Interviewer: The target is a cupin domain-containing protein from Alphaproteobacteria: MKISRIAGGLIFCLTLVSSPAQANHSYPPLSVLLSSSVSTIGQNISYPVGPAKITAAIVTMQPGQKTGWHKHEVPLFAYIMEGQLSVDYGSVGVKIYHAGDSFIEAFSTEHNGENTGREIVRIMAVFAGSQNIPNTIMEK

The starting antibody Fv, numbered sequentially along each chain, is: VH: QVQLVQSGAEVKKPGSSVKVSCKASGYTSTDFYVSWVRQAPGQGLEWIGNITAQTGNPNYNAKFQGRVTITVDKSTTTAYMELSSLRSEDTAVYFCARIPLNTGSYGFEVWGQGTTVTVSS VL: DIQMTQSPSSLSASVGDRVTITCKASQSIISSVAWYQQKPGKAPKFLIYAASRLVSGVPDRFSGSGSGTDFTLTISSLQPEDFATYFCQQRFDYPKTFGQGTKLEIK

This is the structural model for those sequences.
Amino acid sequence: MKISRIAGGLIFCLTLVSSPAQANHSYPPLSVLLSSSVSTIGQNISYPVGPAKITAAIVTMQPGQKTGWHKHEVPLFAYIMEGQLSVDYGSVGVKIYHAGDSFIEAFSTEHNGENTGREIVRIMAVFAGSQNIPNTIMEK
Amino acid sequence: QVQLVQSGAEVKKPGSSVKVSCKASGYTSTDFYVSWVRQAPGQGLEWIGNITAQTGNPNYNAKFQGRVTITVDKSTTTAYMELSSLRSEDTAVYFCARIPLNTGSYGFEVWGQGTTVTVSS
Amino acid sequence: DIQMTQSPSSLSASVGDRVTITCKASQSIISSVAWYQQKPGKAPKFLIYAASRLVSGVPDRFSGSGSGTDFTLTISSLQPEDFATYFCQQRFDYPKTFGQGTKLEIK
């Protein structure tokens, strides 16, 4: 057992898990949620040119609420924290996302999200954007 | 402007296979999505399956599972649909429909001219 | 599989008439419906997606409506070139099934 944050050396350095030998400088293990160069509908994505601007936000949607038809010209990572989200990608069709799902949103293709469940939807959205490009472009 | 050109008509015996091609002219992107649909004489439209070129992962109508293979050659921007163990009820016109994913606007869907497949003894 | 039931199966109408074709899904598909026009010997022509969104270049006499299970294609003033067979398609879930079609004939 290792003493984690006690500076005084109060607890006992125990027992000896030799495996430690693990270098104290090792990067901690990752649990990868998503690693992709394509959007959820199979498009290549690209980072915008120009000065970077990351926006991280929580989107909250009540049952039956819709985003409206819109598109993104910058990469959007989304993680469904709560609820069930249905997204209509037009001719491509509908994809349904549940709590715990991660995806890269459609790039340059219009889509419409709807909370088709009975519970609130919460989405962590991270836009890998640029200062000169809006994160979301609404259709009229 | 994208046009889809499909391979020519085929006459096949029962138990054989057919492979239909669908090529976009003047198009070099690998970002496309293809659906395959057929229409028997005097009948309606029947969805066979689709594929997203970038991922190479197809989805098939369970009716055709085990007999159909949909593929894409990204270097030539050509999609293929192969149907094996042909039966007389597979006689139909086979269409491809393609969505270019980098258009930046509404999901346009472009259709090929159709390929007539006749299965007879 | 989600079934799409069109009605009527055929319809006779005159130039200038208002025509309505309906399509009913066997379960809710929100608004994930496309409409196609097909003339004999031709590939289907894409008219409407997402129940009500008109494809670019399609005349505005075509319109679509509905959500849930009940959907409608309307042609507000029928033209000679509109005599064809019309199909709905659900795009909500695999397989992306079509309705059986509605044949629109000149009276």

Designer: All structures and binding effects here are predicted from modelled interfaces, not measured.

Interviewer: VL R53Q replaces an arginine that rests against target Trp69 and forms salt bridges with Glu110 and Glu139. Should it be avoided?

Designer: Yes, predicted binding drops sharply, and no reliable pose emerges. Neutral glutamine probably cannot satisfy this acidic patch. The starting design remains our template.

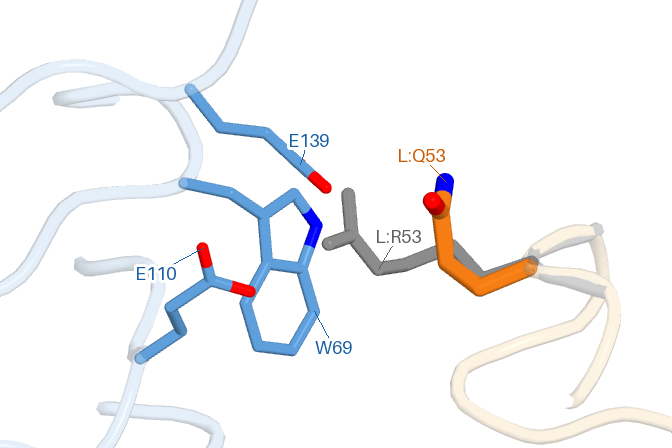
VL R53Q is overlaid on the earlier pose, with the old side chain gray, the new one orange, and target Trp69, Glu110 and Glu139 blue. Here and below, any dashes link polar atoms that lie close in one sampled model; the text counts only contacts that most of the models share.

Interviewer: VL Arg91 touches target Ser91 and hydrogen-bonds to the backbones of that serine and Val94. Suppose I claim R91Y binds better. Do you agree?

Designer: I agree, it is predicted to bind better and becomes the template. Tyrosine hydrogen-bonds to target Asp88 and lies against Gly90, Gly93 and Val94, while VH Gly104, Ser105 and Tyr106 gain hydrogen bonds to target Glu110. Glycines leave backbone exposed, which likely suits a flat ring.

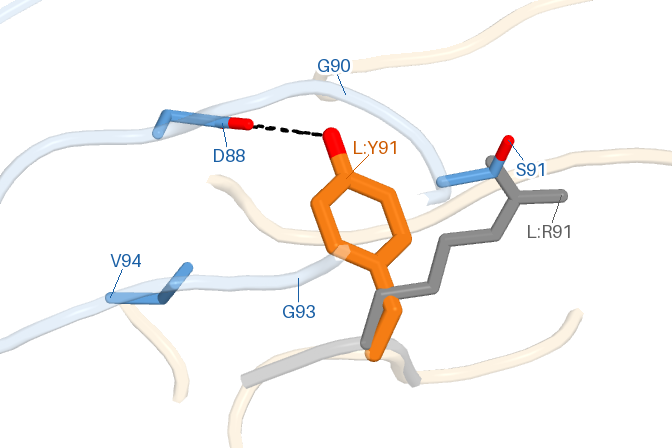
VL R91Y is shown with target Asp88, Gly90, Ser91, Gly93 and Val94.

Interviewer: VH Tyr33 touches target Val92 and hydrogen-bonds to its backbone. Could VH Y33T, with VL Y91R undoing that last swap, tighten the hold?

Designer: No, the modelled hold is far looser, with no dependable pose. Losing VL Tyr91 plausibly contributes, but the threonine's share is unclear.

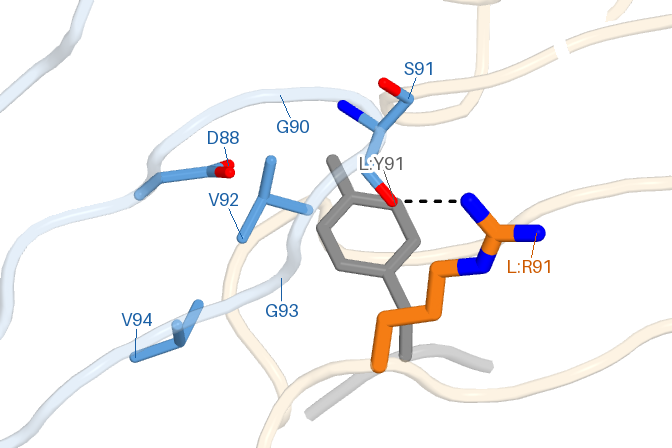
VL Y91R appears beside target Asp88 and Gly90 through Val94.

Interviewer: VH Asp31 and Gln54 both hydrogen-bond to target Asn44, and the aspartate also touches Gln43. Which way, if any, would VH D31A plus Q54L move binding?

Designer: Steeply downward, by prediction. Alanine only grazes target Gly42 and Gln43, leucine meets Val38, Gly42 and Asn44, and VH Tyr33 loses its hydrogen bond. Nonpolar contact seems a poor substitute for bonding to target Asn44, though neither swap is isolated.

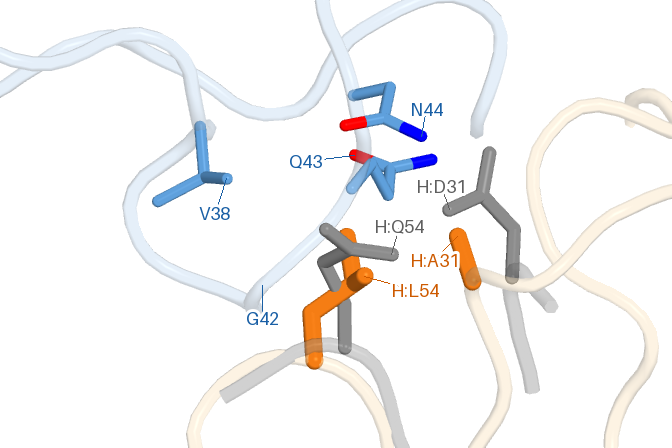
VH D31A and Q54L are shown with target Val38, Gly42, Gln43 and Asn44.

Interviewer: VH Leu101 touches target Gln43, and its backbone bonds to Gln43 and Thr109. VL Tyr91 bonds to target Asp88. Should we avoid combining VH L101F and VL Y91F?

Designer: Yes, computed binding falls heavily, and the placement is uncertain. Phenylalanine may crowd the VH site, the missing VL hydroxyl may matter, or both.

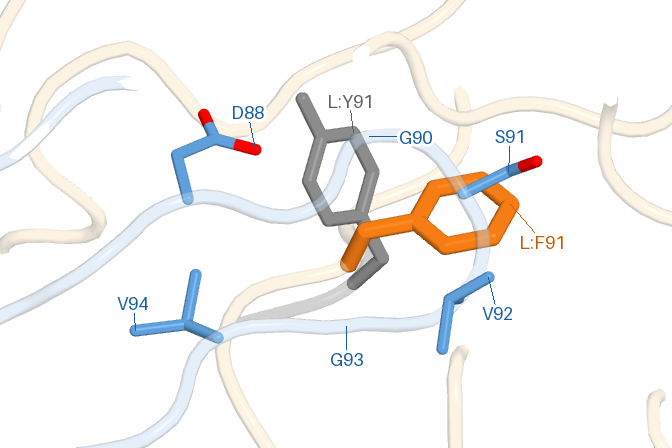
VL Y91F is overlaid on the earlier pose near target Asp88 and Gly90 through Val94.

Interviewer: VL Lys96 hydrogen-bonds to the backbone of target Ser91 and Val92. I claim K96Y improves on the template. Agree or disagree?

Designer: Disagree; it is predicted to bind far worse, without a trustworthy pose. Lysine's flexible, charged tip probably reaches backbone carbonyls that a rigid ring cannot.

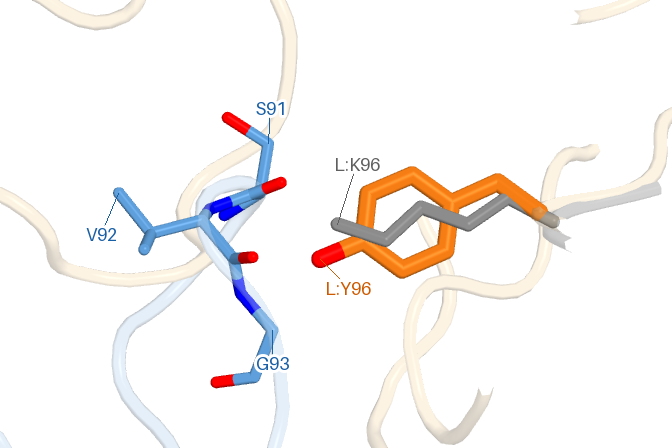
VL K96Y is overlaid on the earlier pose beside target Ser91, Val92 and Gly93.

Interviewer: VL Y91A removes the ring lying against target Asp88, Gly90, Gly93 and Val94. Could that give a tighter grip?

Designer: No, the expected grip is much looser, and no convincing pose appears. Alanine presumably leaves a gap, and it offers target Asp88 no side-chain partner.

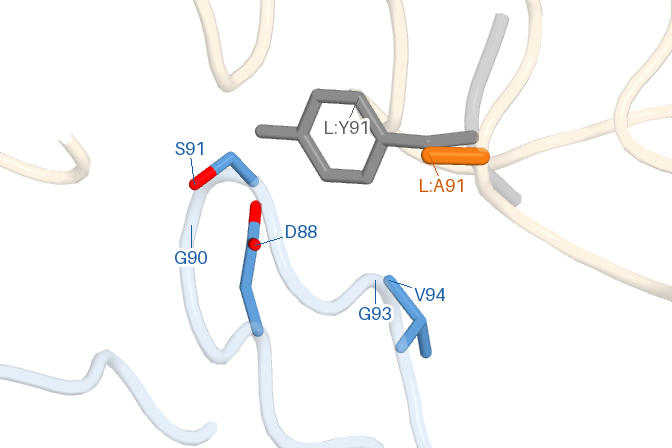
VL Y91A is shown with target Asp88, Gly90, Gly93 and Val94.

Interviewer: VH Gly104 shares a backbone hydrogen bond with target Glu110. In what direction would G104Q take binding?

Designer: Far downward in the prediction, leaving the pose unresolved. This loop may need glycine's small size or its freedom to adopt unusual backbone angles.

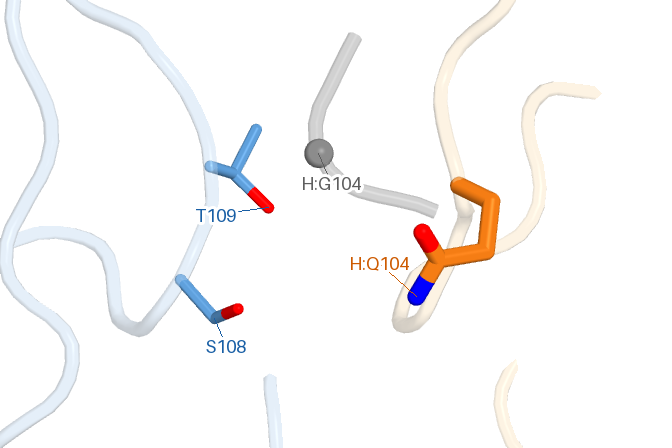
VH G104Q is overlaid on the earlier pose near target Ser108 and Thr109.

Interviewer: VH Tyr106 nestles against target Tyr89, Gly90, Val92, Thr109 and Glu110, bonding to the glutamate's backbone. Is Y106N a swap to avoid?

Designer: Yes, predicted binding drops. Asparagine only brushes the target. VL Ser32 gains a hydrogen bond to target Asp88, but VH Tyr33, Gly104 and Ser105 lose theirs, suggesting that the tyrosine helps seat its neighbors.

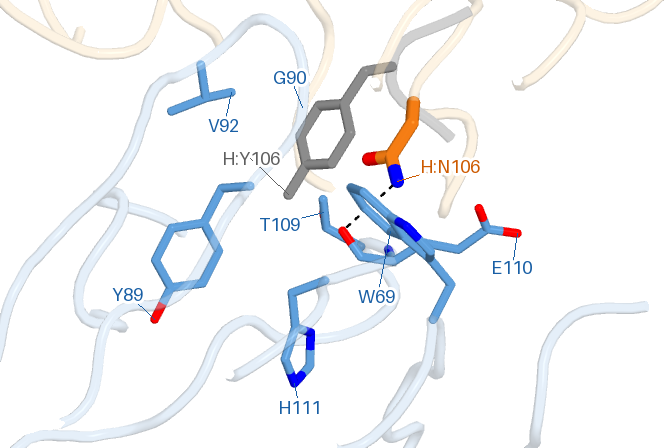
VH Y106N appears among target Tyr89, Gly90, Val92, Thr109 and Glu110.

Interviewer: VH Thr55 skims target Val38 and Gly42, while VL Arg53 meets target Trp69 and pairs with Glu110. Would you agree that the VH T55I, VL R53H mutant binds better?

Designer: I disagree; computed binding is far worse, with no settled pose. Histidine is shorter and mostly neutral, so a lost salt bridge would echo VL R53Q, although isoleucine may also hurt.

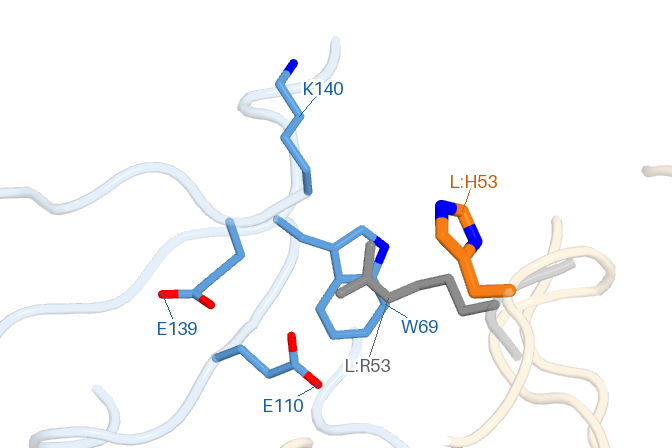
VL R53H is overlaid on the earlier pose with target Trp69, Glu110, Glu139 and Lys140.

Interviewer: VH Tyr33 touches and bonds to target Val92. VL Tyr49, in the framework, touches target Trp69 and bonds to Glu110. Could VH Y33I with VL Y49N tighten the hold?

Designer: Yes, the predicted hold is far tighter, and this mutant becomes the template. Isoleucine keeps contact with target Val92, while asparagine meets Gly90 and bonds to Ser91's backbone. VH Ile99 gains contact with target Val92, and VL Phe46 with target Ser91. VH Gly104 and Ser105 release target Glu110, and VL Ile30 leaves target Thr116. Smaller side chains may let the target's Gly90 to Val92 stretch settle closer, but neither swap can take sole credit.

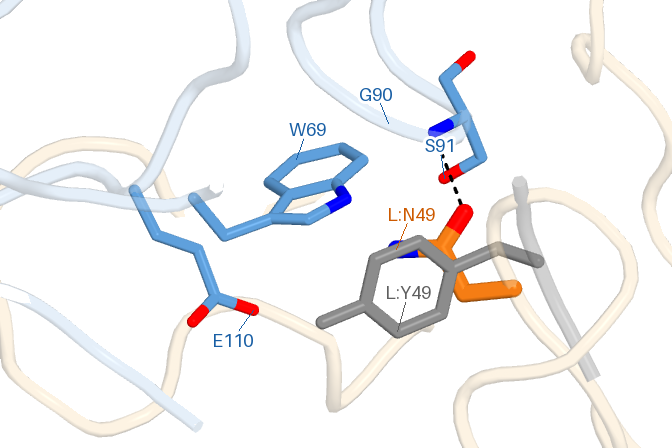
VL Y49N is shown with target Trp69, Gly90, Ser91 and Glu110.

Interviewer: VH Tyr106 now bonds to target Tyr89's backbone and touches Thr109. Which way would Y106F move binding?

Designer: Sharply downward, as modelled. The pose shifts, and phenylalanine finds no consistent contact. Only the hydroxyl is removed, so its hydrogen bond probably anchors this arrangement.

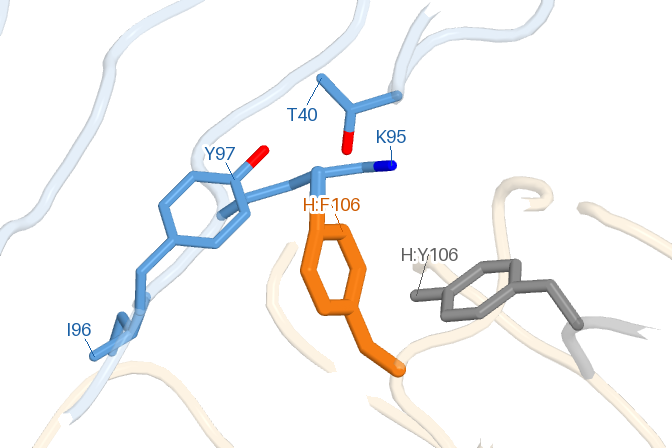
VH Y106F is shown near target Thr40, Lys95, Ile96 and Tyr97, with the old binder overlaid on the new pose.

Interviewer: VH Y106N replaces that same tyrosine, and VL N49Y replaces the asparagine against target Gly90 and Ser91. Should the pair be avoided?

Designer: Yes, expected binding falls greatly. The binder shifts, with VL Tyr49 bonding to target Glu110 and VH Asn106 hardly reaching it. VH Glu109 loses its bond to target Ser91. Both swaps give up bonds to the target backbone, so either could be responsible.

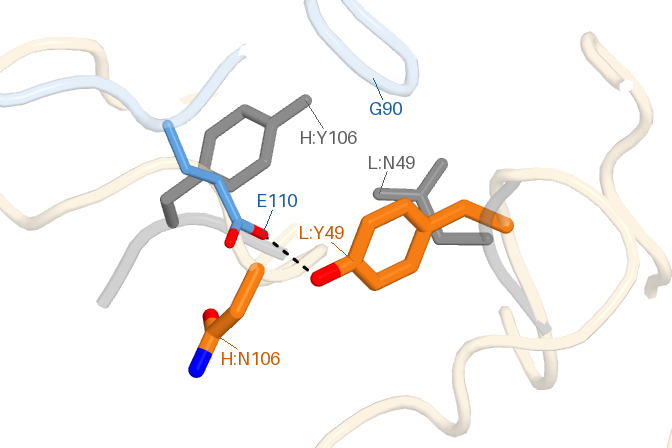
VH Y106N and VL N49Y appear with target Gly90 and Glu110, the old binder overlaid on the new pose.

Interviewer: VL N49T alone changes the residue touching target Gly90 and bonding to Ser91. I claim it beats the template. Agree or disagree?

Designer: Disagree; predicted binding is far weaker. Threonine scarcely reaches either residue. VL Phe46 and Tyr91 lose contact with target Ser91, though VH Tyr106 picks up target Trp69. Asparagine's amide likely has a reach that the shorter, branched threonine lacks.

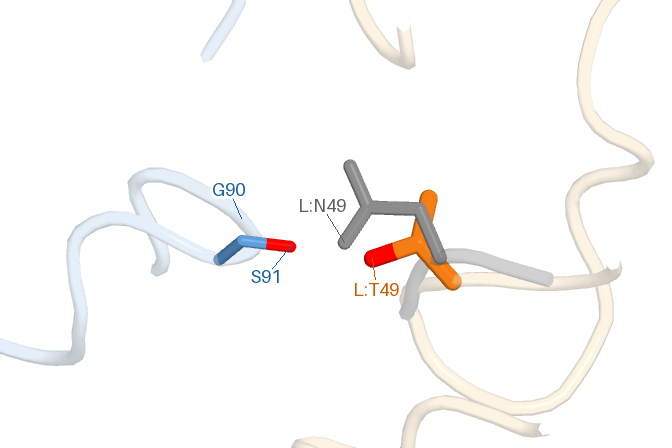
VL N49T is shown beside target Gly90 and Ser91.

Interviewer: Which design comes out best overall?

Designer: The one carrying VH Y33I, VL Y49N and VL R91Y. It has a confidently modelled interface and is predicted to bind far better than the start: VH: QVQLVQSGAEVKKPGSSVKVSCKASGYTSTDFIVSWVRQAPGQGLEWIGNITAQTGNPNYNAKFQGRVTITVDKSTTTAYMELSSLRSEDTAVYFCARIPLNTGSYGFEVWGQGTTVTVSS VL: DIQMTQSPSSLSASVGDRVTITCKASQSIISSVAWYQQKPGKAPKFLINAASRLVSGVPDRFSGSGSGTDFTLTISSLQPEDFATYFCQQYFDYPKTFGQGTKLEIK

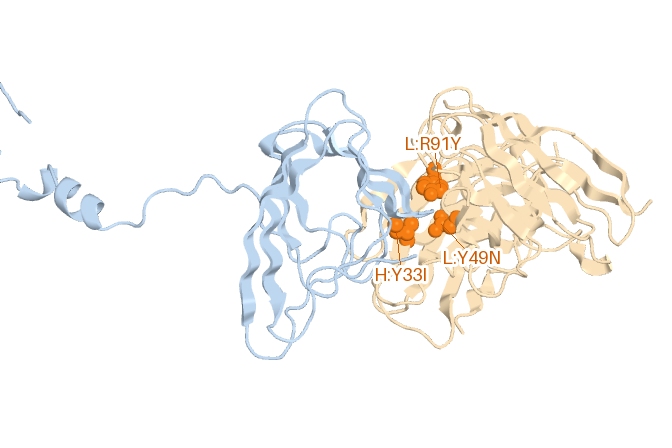
The whole complex shows the target in pale blue and the binder in pale orange, with VH Y33I, VL Y49N and VL R91Y as orange spheres.

Interviewer: What does this target want from a binder?

Designer: The predictions favor a close fit around target Asp88 to Val94, with precisely placed hydrogen bonds. That means tyrosine at VL 91 for target Asp88, and VL Asn49, VL Lys96 and VH Tyr106 for the target backbone. Hydrophobic VH Ile33 and Ile99 meet target Val92, though their individual worth is untested.

Around that core, they favor positively charged VL Arg53 near target Glu110, glycine at VH 104 and, on evidence from paired swaps only, VH Leu101 and polar VH Asp31 and Gln54 near target Gln43 and Asn44. They disfavor neutralizing the arginine, enlarging the glycine, putting tyrosine in the lysine's place or trimming either key tyrosine. Even conservative swaps can be costly when they remove a hydrogen bond to the target backbone.